Client: How does a binder grip a site where exposed hydrophobic side chains sit among acidic ones? The target is the FAD assembly factor SdhE from a Gammaproteobacteria bacterium, and I have a 91-residue minibinder.

Target sequence: MLNELEKKILWQCRRGLWELDAILIPFVEKCFSSLDDSEITQFRELLSYEDIELFDILVNKKEFEDKALGSMVAKIIEFQNSSLGVKN

Starting binder: PSEAEKERAIERIKRLMIRAASKAKREYLESPDIDLALLDRMEREAERRMEAVAGRVPSPEVEKALRWYRSLLRRNFAIIRALMLARRAAQ

Consultant: It has to cover the nonpolar surface without stranding polar groups away from water. The binder's first and third helices face target Leu17, Trp18, Ile52 and Phe55, with the target's acidic Glu19, Asp21, Asp51 and Asp56 nearby. Every structure and outcome here is computed, not measured. Each step compares a variant of the binder with the baseline, the best design so far.

Client: Imagine the starting binder with only p.Met17Pro. How does its affinity compare?

Consultant: Predicted affinity is lower. Binder Met17 rests against target Phe55, whereas proline makes no steady contact, and binder Leu72 also loses touch with target Glu19. Proline lacks a backbone NH, so it probably disturbs the first helix as well.

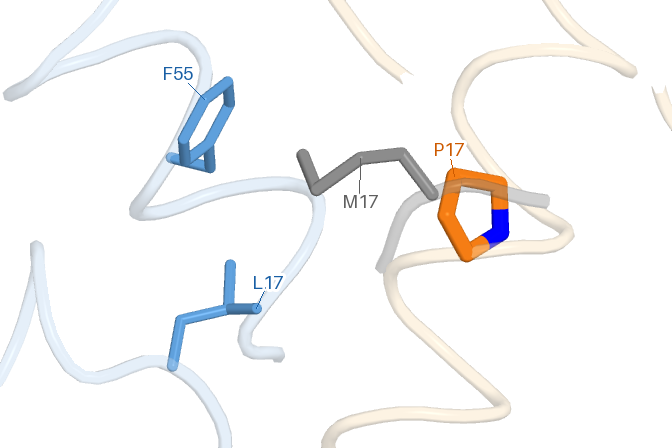
The p.Met17Pro substitution near target Leu17 and Phe55, with the old side chain gray, the new one orange and target residues blue. Only one of the repeated predictions is pictured each time, with dashes for its possible hydrogen bonds; the discussion ignores those that don't recur across predictions.

Client: Is p.Ser22Asp together with p.Leu72Thr an improvement?

Consultant: No, it is predicted to be a large step backward, with no reliable binding geometry. In the baseline, binder Ser22 lies against target Gly16, and binder Leu72 against target Glu19 and Phe55. Adding charge by the loop or shortening a hydrophobic contact could each hurt, but the pair cannot tell us which does.

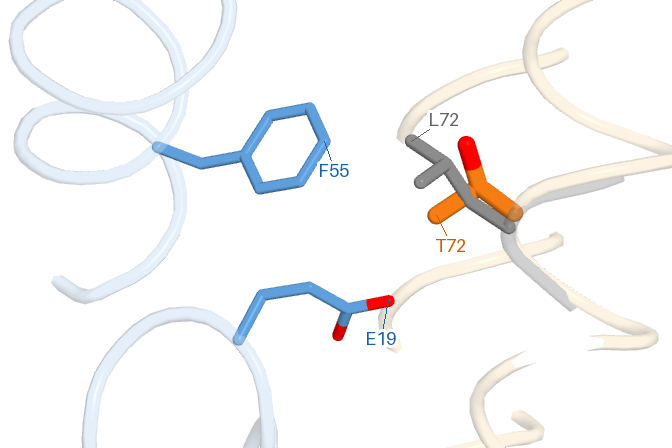
The p.Leu72Thr substitution, overlaid on the earlier pose, with target Glu19 and Phe55.

Client: Describe how the p.Ile18Pro variant binds.

Consultant: Far more weakly, by prediction. Binder Ile18, on the first helix, sits among target Leu17, Ile52 and Phe55. With proline, the model finds no convincing arrangement, plausibly because a central hydrophobic contact shrinks just where the helix is strained.

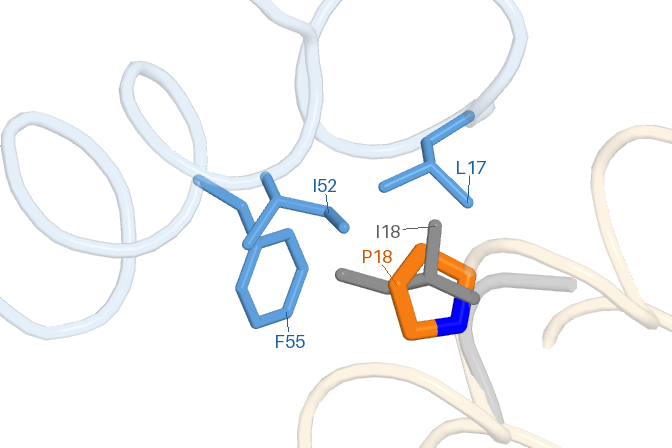
The p.Ile18Pro substitution with target Leu17, Ile52 and Phe55.

Client: Does p.Ile18Phe compromise binding?

Consultant: No, it improves predicted binding and becomes the baseline. Phenylalanine keeps all three of isoleucine's partners and also reaches target Asp51, while binder Lys14 gains contact with target Ile52. The ring seems to cover this hydrophobic patch well.

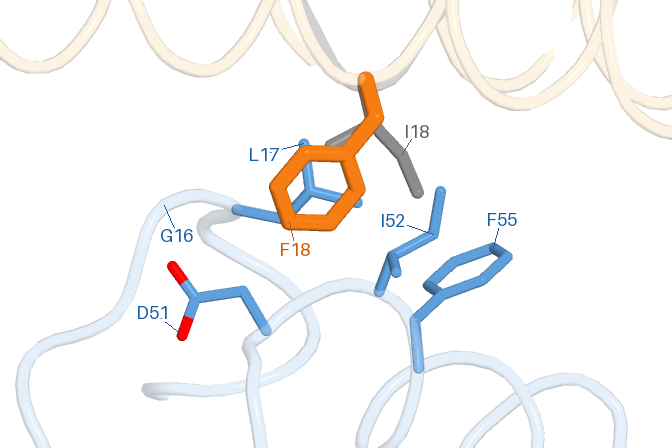
The p.Ile18Phe substitution with target Leu17, Asp51, Ile52 and Phe55.

Client: Suppose the new baseline carries both p.Asn76Tyr and p.Leu83Tyr. What happens to affinity?

Consultant: It is predicted to fall sharply, and no placement is trustworthy. Binder Asn76, on the third helix, hydrogen-bonds to target Glu19 and the backbone of target Trp18. Both it and binder Leu83 also touch that tryptophan. Two bulky rings may crowd it, though neither can be blamed alone.

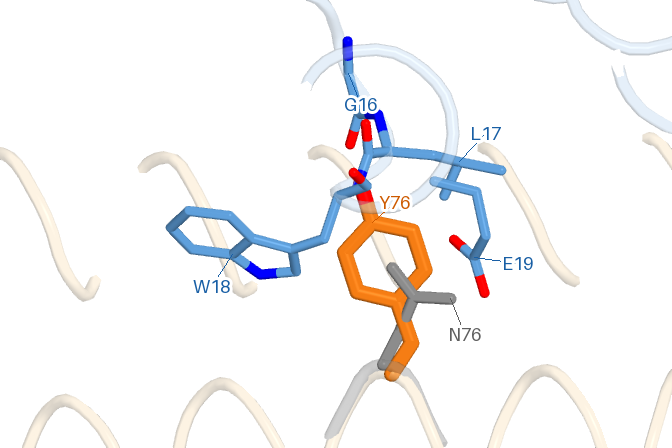
The p.Asn76Tyr substitution, overlaid on the earlier pose, with target Gly16, Leu17, Trp18 and Glu19.

Client: Would p.Ala21Asn improve on the baseline?

Consultant: No, the prediction is much worse. Binder Ala21, on the first helix, only grazes target Gly16 and Leu17, while asparagine presses against that leucine. More contact need not help: a polar amide may lose water there without finding a hydrogen-bond partner, and asparagine favors helices less than alanine does.

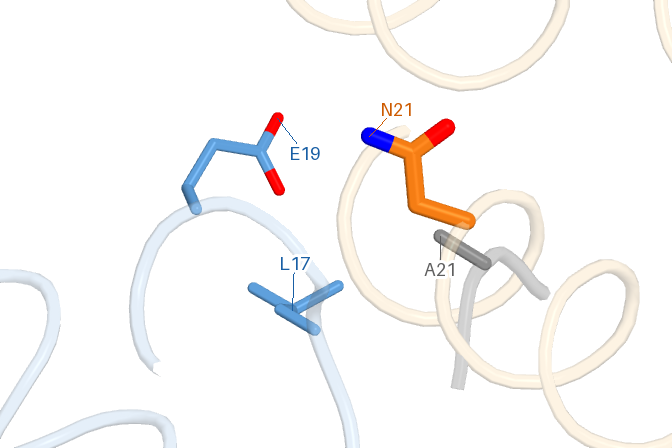
The p.Ala21Asn substitution with target Leu17 and Glu19.

Client: How does the p.Ser22Asn variant bind in comparison?

Consultant: More weakly, in the model. Serine and asparagine both lie against target Gly16, so the contacts do not explain the loss.

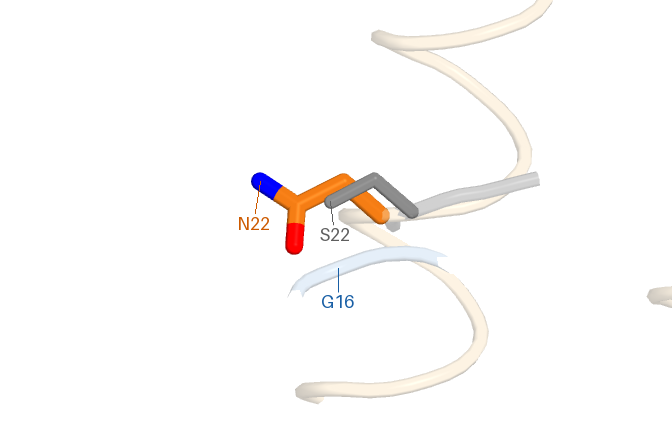
The p.Ser22Asn substitution with target Gly16.

Client: Does p.Asn76Glu cost any binding?

Consultant: No, it is a predicted improvement and is carried forward. Asparagine bonds to target Glu19 and the backbone of target Trp18. Glutamate bonds to the backbone of both and adds contact with target Leu17, although binder Ile80 leaves Trp18. Backbone NH groups make good partners for a carboxylate, which may outweigh the nearby negative charge of Glu19.

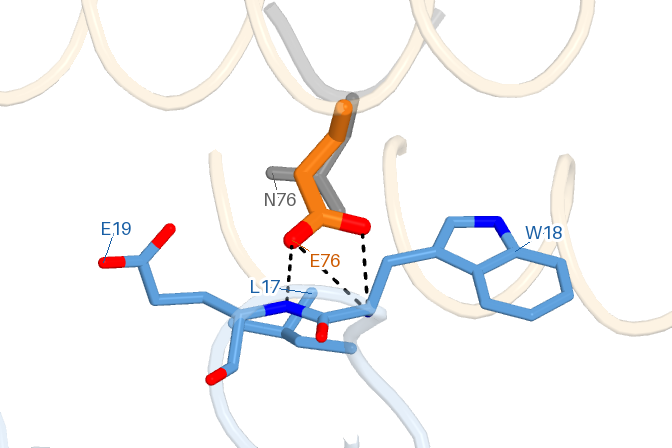
The p.Asn76Glu substitution with target Leu17, Trp18 and Glu19.

Client: Picture that baseline with just p.Glu76Gln. Is affinity higher or lower?

Consultant: Much lower, as computed. Glutamine still touches target Leu17 and Trp18 and bonds to the Trp18 backbone, but its bond to target Glu19 no longer goes to the backbone. Binder Ile80 regains Trp18, while binder Met17, Lys25 and Trp68 lose their links to target Phe55, Leu17 and Asn60, respectively. Since the two side chains are nearly the same size, the carboxylate itself appears to matter.

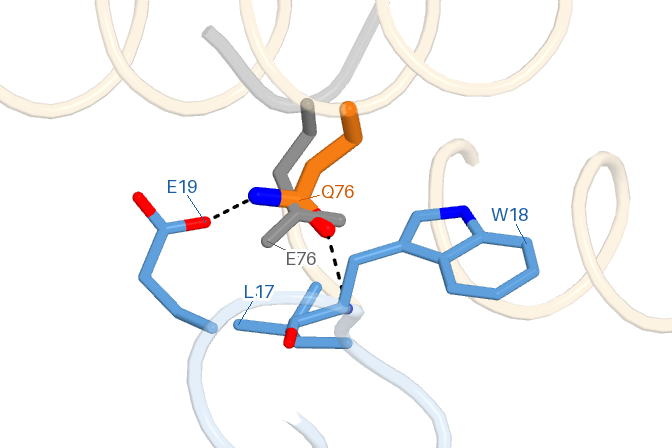
The p.Glu76Gln substitution with target Leu17, Trp18 and Glu19.

Client: Is p.Ser22Lys an advance?

Consultant: No, it is predicted to be roughly equal, so serine stays. Lysine keeps the contact with target Gly16 and adds a salt bridge to target Asp51, while binder Ala21 settles against target Leu17. An exposed salt bridge may barely repay the cost of shedding water and ordering a flexible chain.

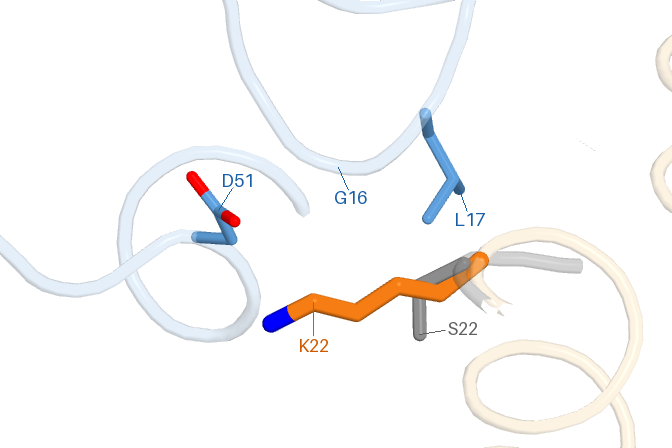
The p.Ser22Lys substitution with target Gly16, Leu17 and Asp51.

Client: Describe binding with p.Glu76Asp.

Consultant: It is expected to be weaker. Aspartate still touches target Trp18 and sits near the charge of target Glu19, but loses both backbone hydrogen bonds and the contact with target Leu17. Binder Arg75 also loses its salt bridge to Glu19, though binder Ile80 returns to Trp18. One methylene shorter, the acid apparently keeps the repulsion without reaching the backbone.

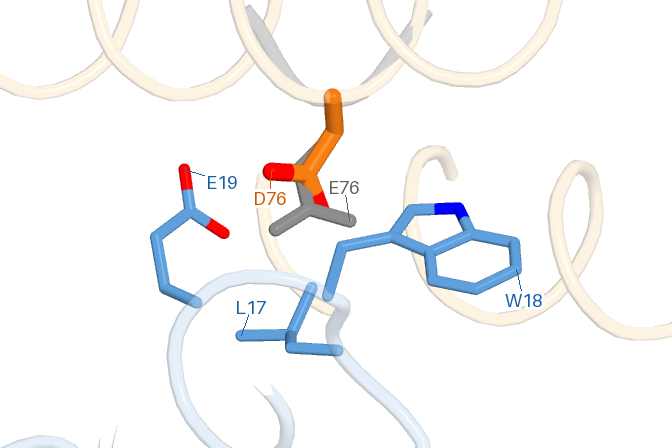
The p.Glu76Asp substitution with target Leu17, Trp18 and Glu19.

Client: Does combining p.Arg15Ala with p.Glu76Lys compromise binding?

Consultant: Yes, severely in the prediction, which settles on no credible complex. The pair removes the binder arginine that lies against target Ile52 and the carboxylate that bonds to the backbone of target Trp18 and Glu19. Lysine cannot accept those hydrogen bonds, but its share of the loss is not isolated.

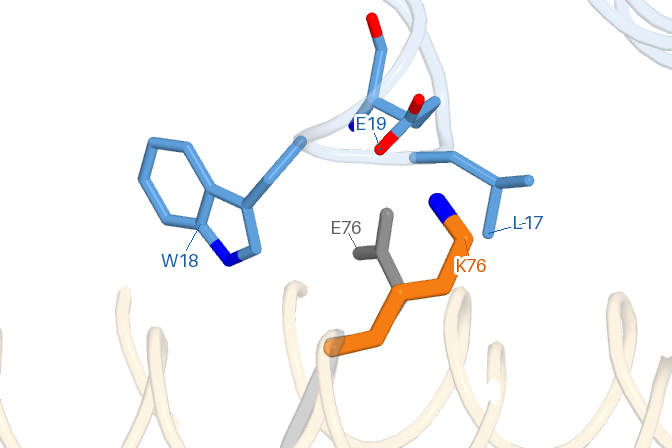
The p.Glu76Lys substitution, overlaid on the earlier pose, with target Leu17, Trp18 and Glu19.

Client: Imagine a version with p.Phe18Val and p.Trp68Arg. How does affinity compare?

Consultant: Predicted affinity is higher, and both enter the baseline. Valine keeps target Leu17 and Ile52 but gives up Asp51 and Phe55. On the third helix, arginine hydrogen-bonds to target Asn60, just as tryptophan does. Binder Tyr28 loses target Trp18, and binder Glu11 comes near the like charge of target Asp56. These contacts do not explain the gain. Extra positive charge may suit an acidic site, but neither substitution can take the credit alone.

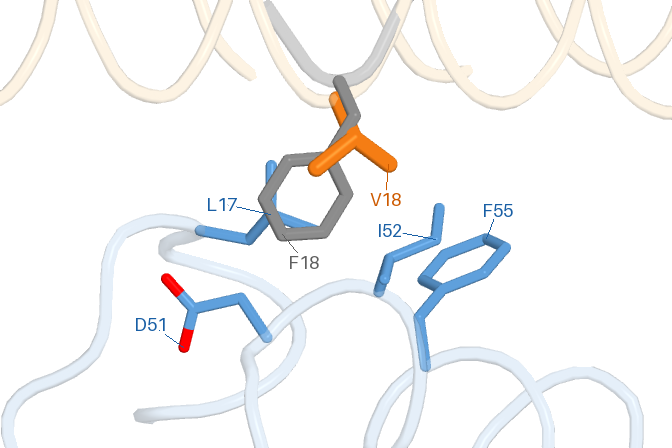
The p.Phe18Val substitution with target Leu17, Asp51, Ile52 and Phe55.

Client: Does p.Glu43Gln improve on that?

Consultant: No, predicted binding is about equal, and the baseline stands. Position 43 is on the binder's second helix, where neither residue makes steady contact with the target.

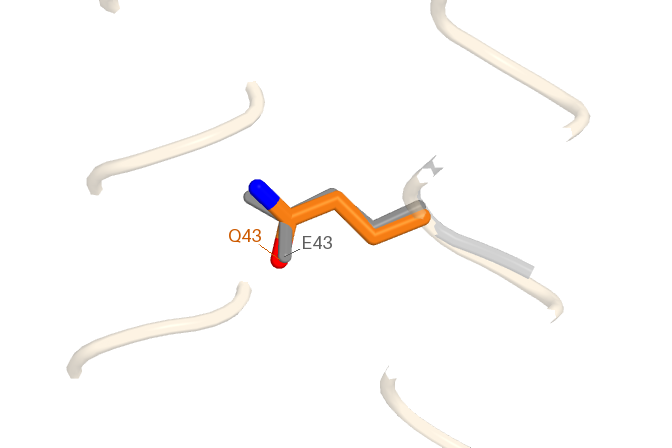
The p.Glu43Gln substitution, with no target residue close enough to be drawn.

Client: How does the p.Lys14Tyr variant bind?

Consultant: Far more weakly, by prediction, with no dependable docking position. Binder Lys14, on the first helix, lies against target Ile52, Phe55 and Asp56 and forms a salt bridge with that aspartate, despite target Lys62 nearby. Lysine offers a nonpolar stem and a charged tip, and a rigid, neutral ring probably cannot fill both roles.

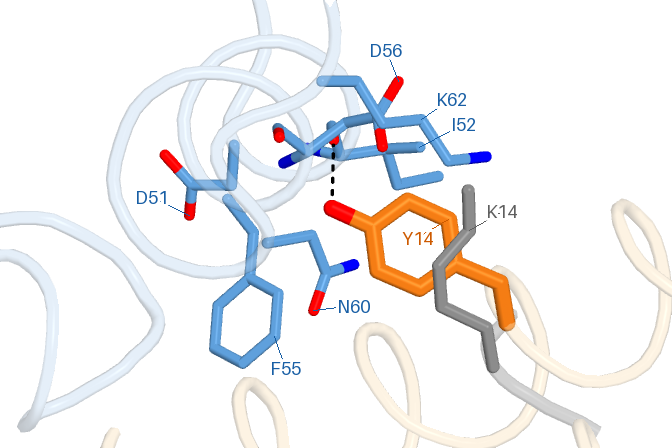
The p.Lys14Tyr substitution with target Ile52, Phe55, Asp56 and Lys62.

Client: Is binding compromised by p.Glu11Arg plus p.Glu76Asp?

Consultant: Yes, the predicted loss is large. Arginine on the first helix removes the repulsion from target Asp56 but makes no steady contact. Aspartate again loses target Leu17 and the backbone bonds to target Trp18 and Glu19. It hurts alone on an earlier baseline, so it probably contributes, while the arginine's own effect remains uncertain.

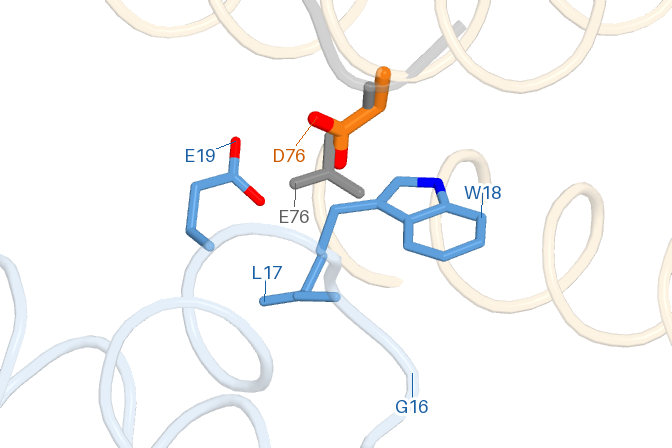
The p.Glu76Asp substitution with target Gly16, Leu17, Trp18 and Glu19.

Client: With only p.Ile79Arg changed, how does affinity compare?

Consultant: It is predicted to be comparable, so isoleucine stays. Both residues lie against target Trp18 from the binder's third helix. Arginine's long stem and flat tip can presumably cover the ring about as well.

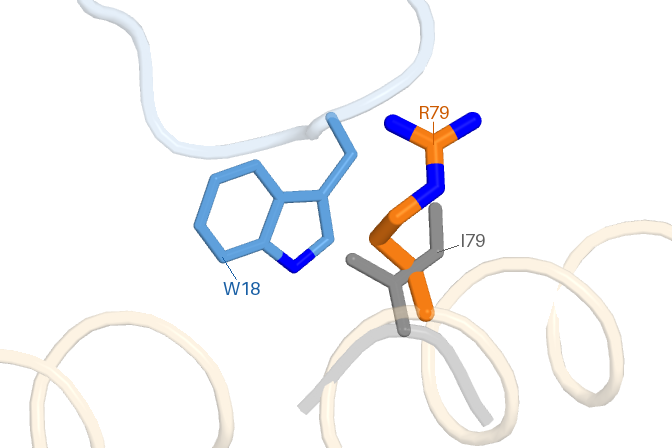
The p.Ile79Arg substitution with target Trp18.

Client: Which design is best overall?

Consultant: The one that differs from the start by p.Ile18Val, p.Trp68Arg and p.Asn76Glu. It is predicted to bind far better, with a confidently modelled interface.

Final binder: PSEAEKERAIERIKRLMVRAASKAKREYLESPDIDLALLDRMEREAERRMEAVAGRVPSPEVEKALRRYRSLLRREFAIIRALMLARRAAQ

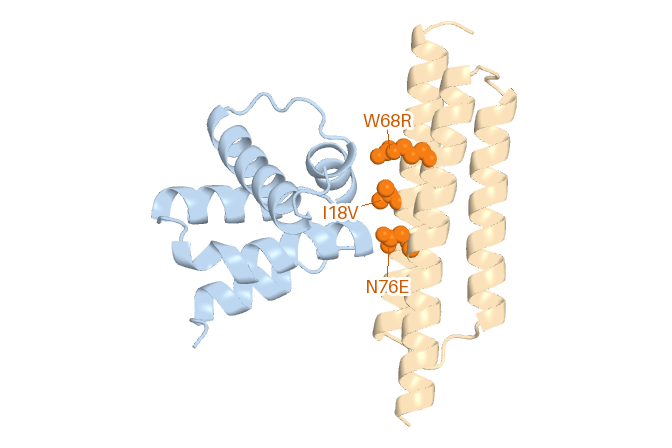
The whole final complex, with the target pale blue, the binder pale orange and side chains that differ from the start as orange spheres.

Client: What does this target want from a binder?

Consultant: The predictions favor glutamate at binder position 76, with both the reach and the charge to engage the backbone of target Trp18 and Glu19. They favor lysine at 14, spanning target Ile52, Phe55 and Asp56, and a hydrophobic residue at 18 against target Leu17 and Ile52. Phenylalanine serves there, as does valine when paired with arginine at 68, which bonds to target Asn60.

Around these, the best model covers target Phe55 with binder Met17, Tyr69 and Leu72, and target Trp18 with binder Lys25, Ile79 and Leu83. Binder Lys25 and Arg75 pair with target Asp21 and Glu19, though several of these supporting residues are untested individually. Lysine at binder position 22, glutamine at 43 and arginine at 79 are tolerated without gain. The predictions argue against proline at 17 or 18, asparagine at 21 or 22, tyrosine at 14, and shortening or neutralizing the glutamate at 76.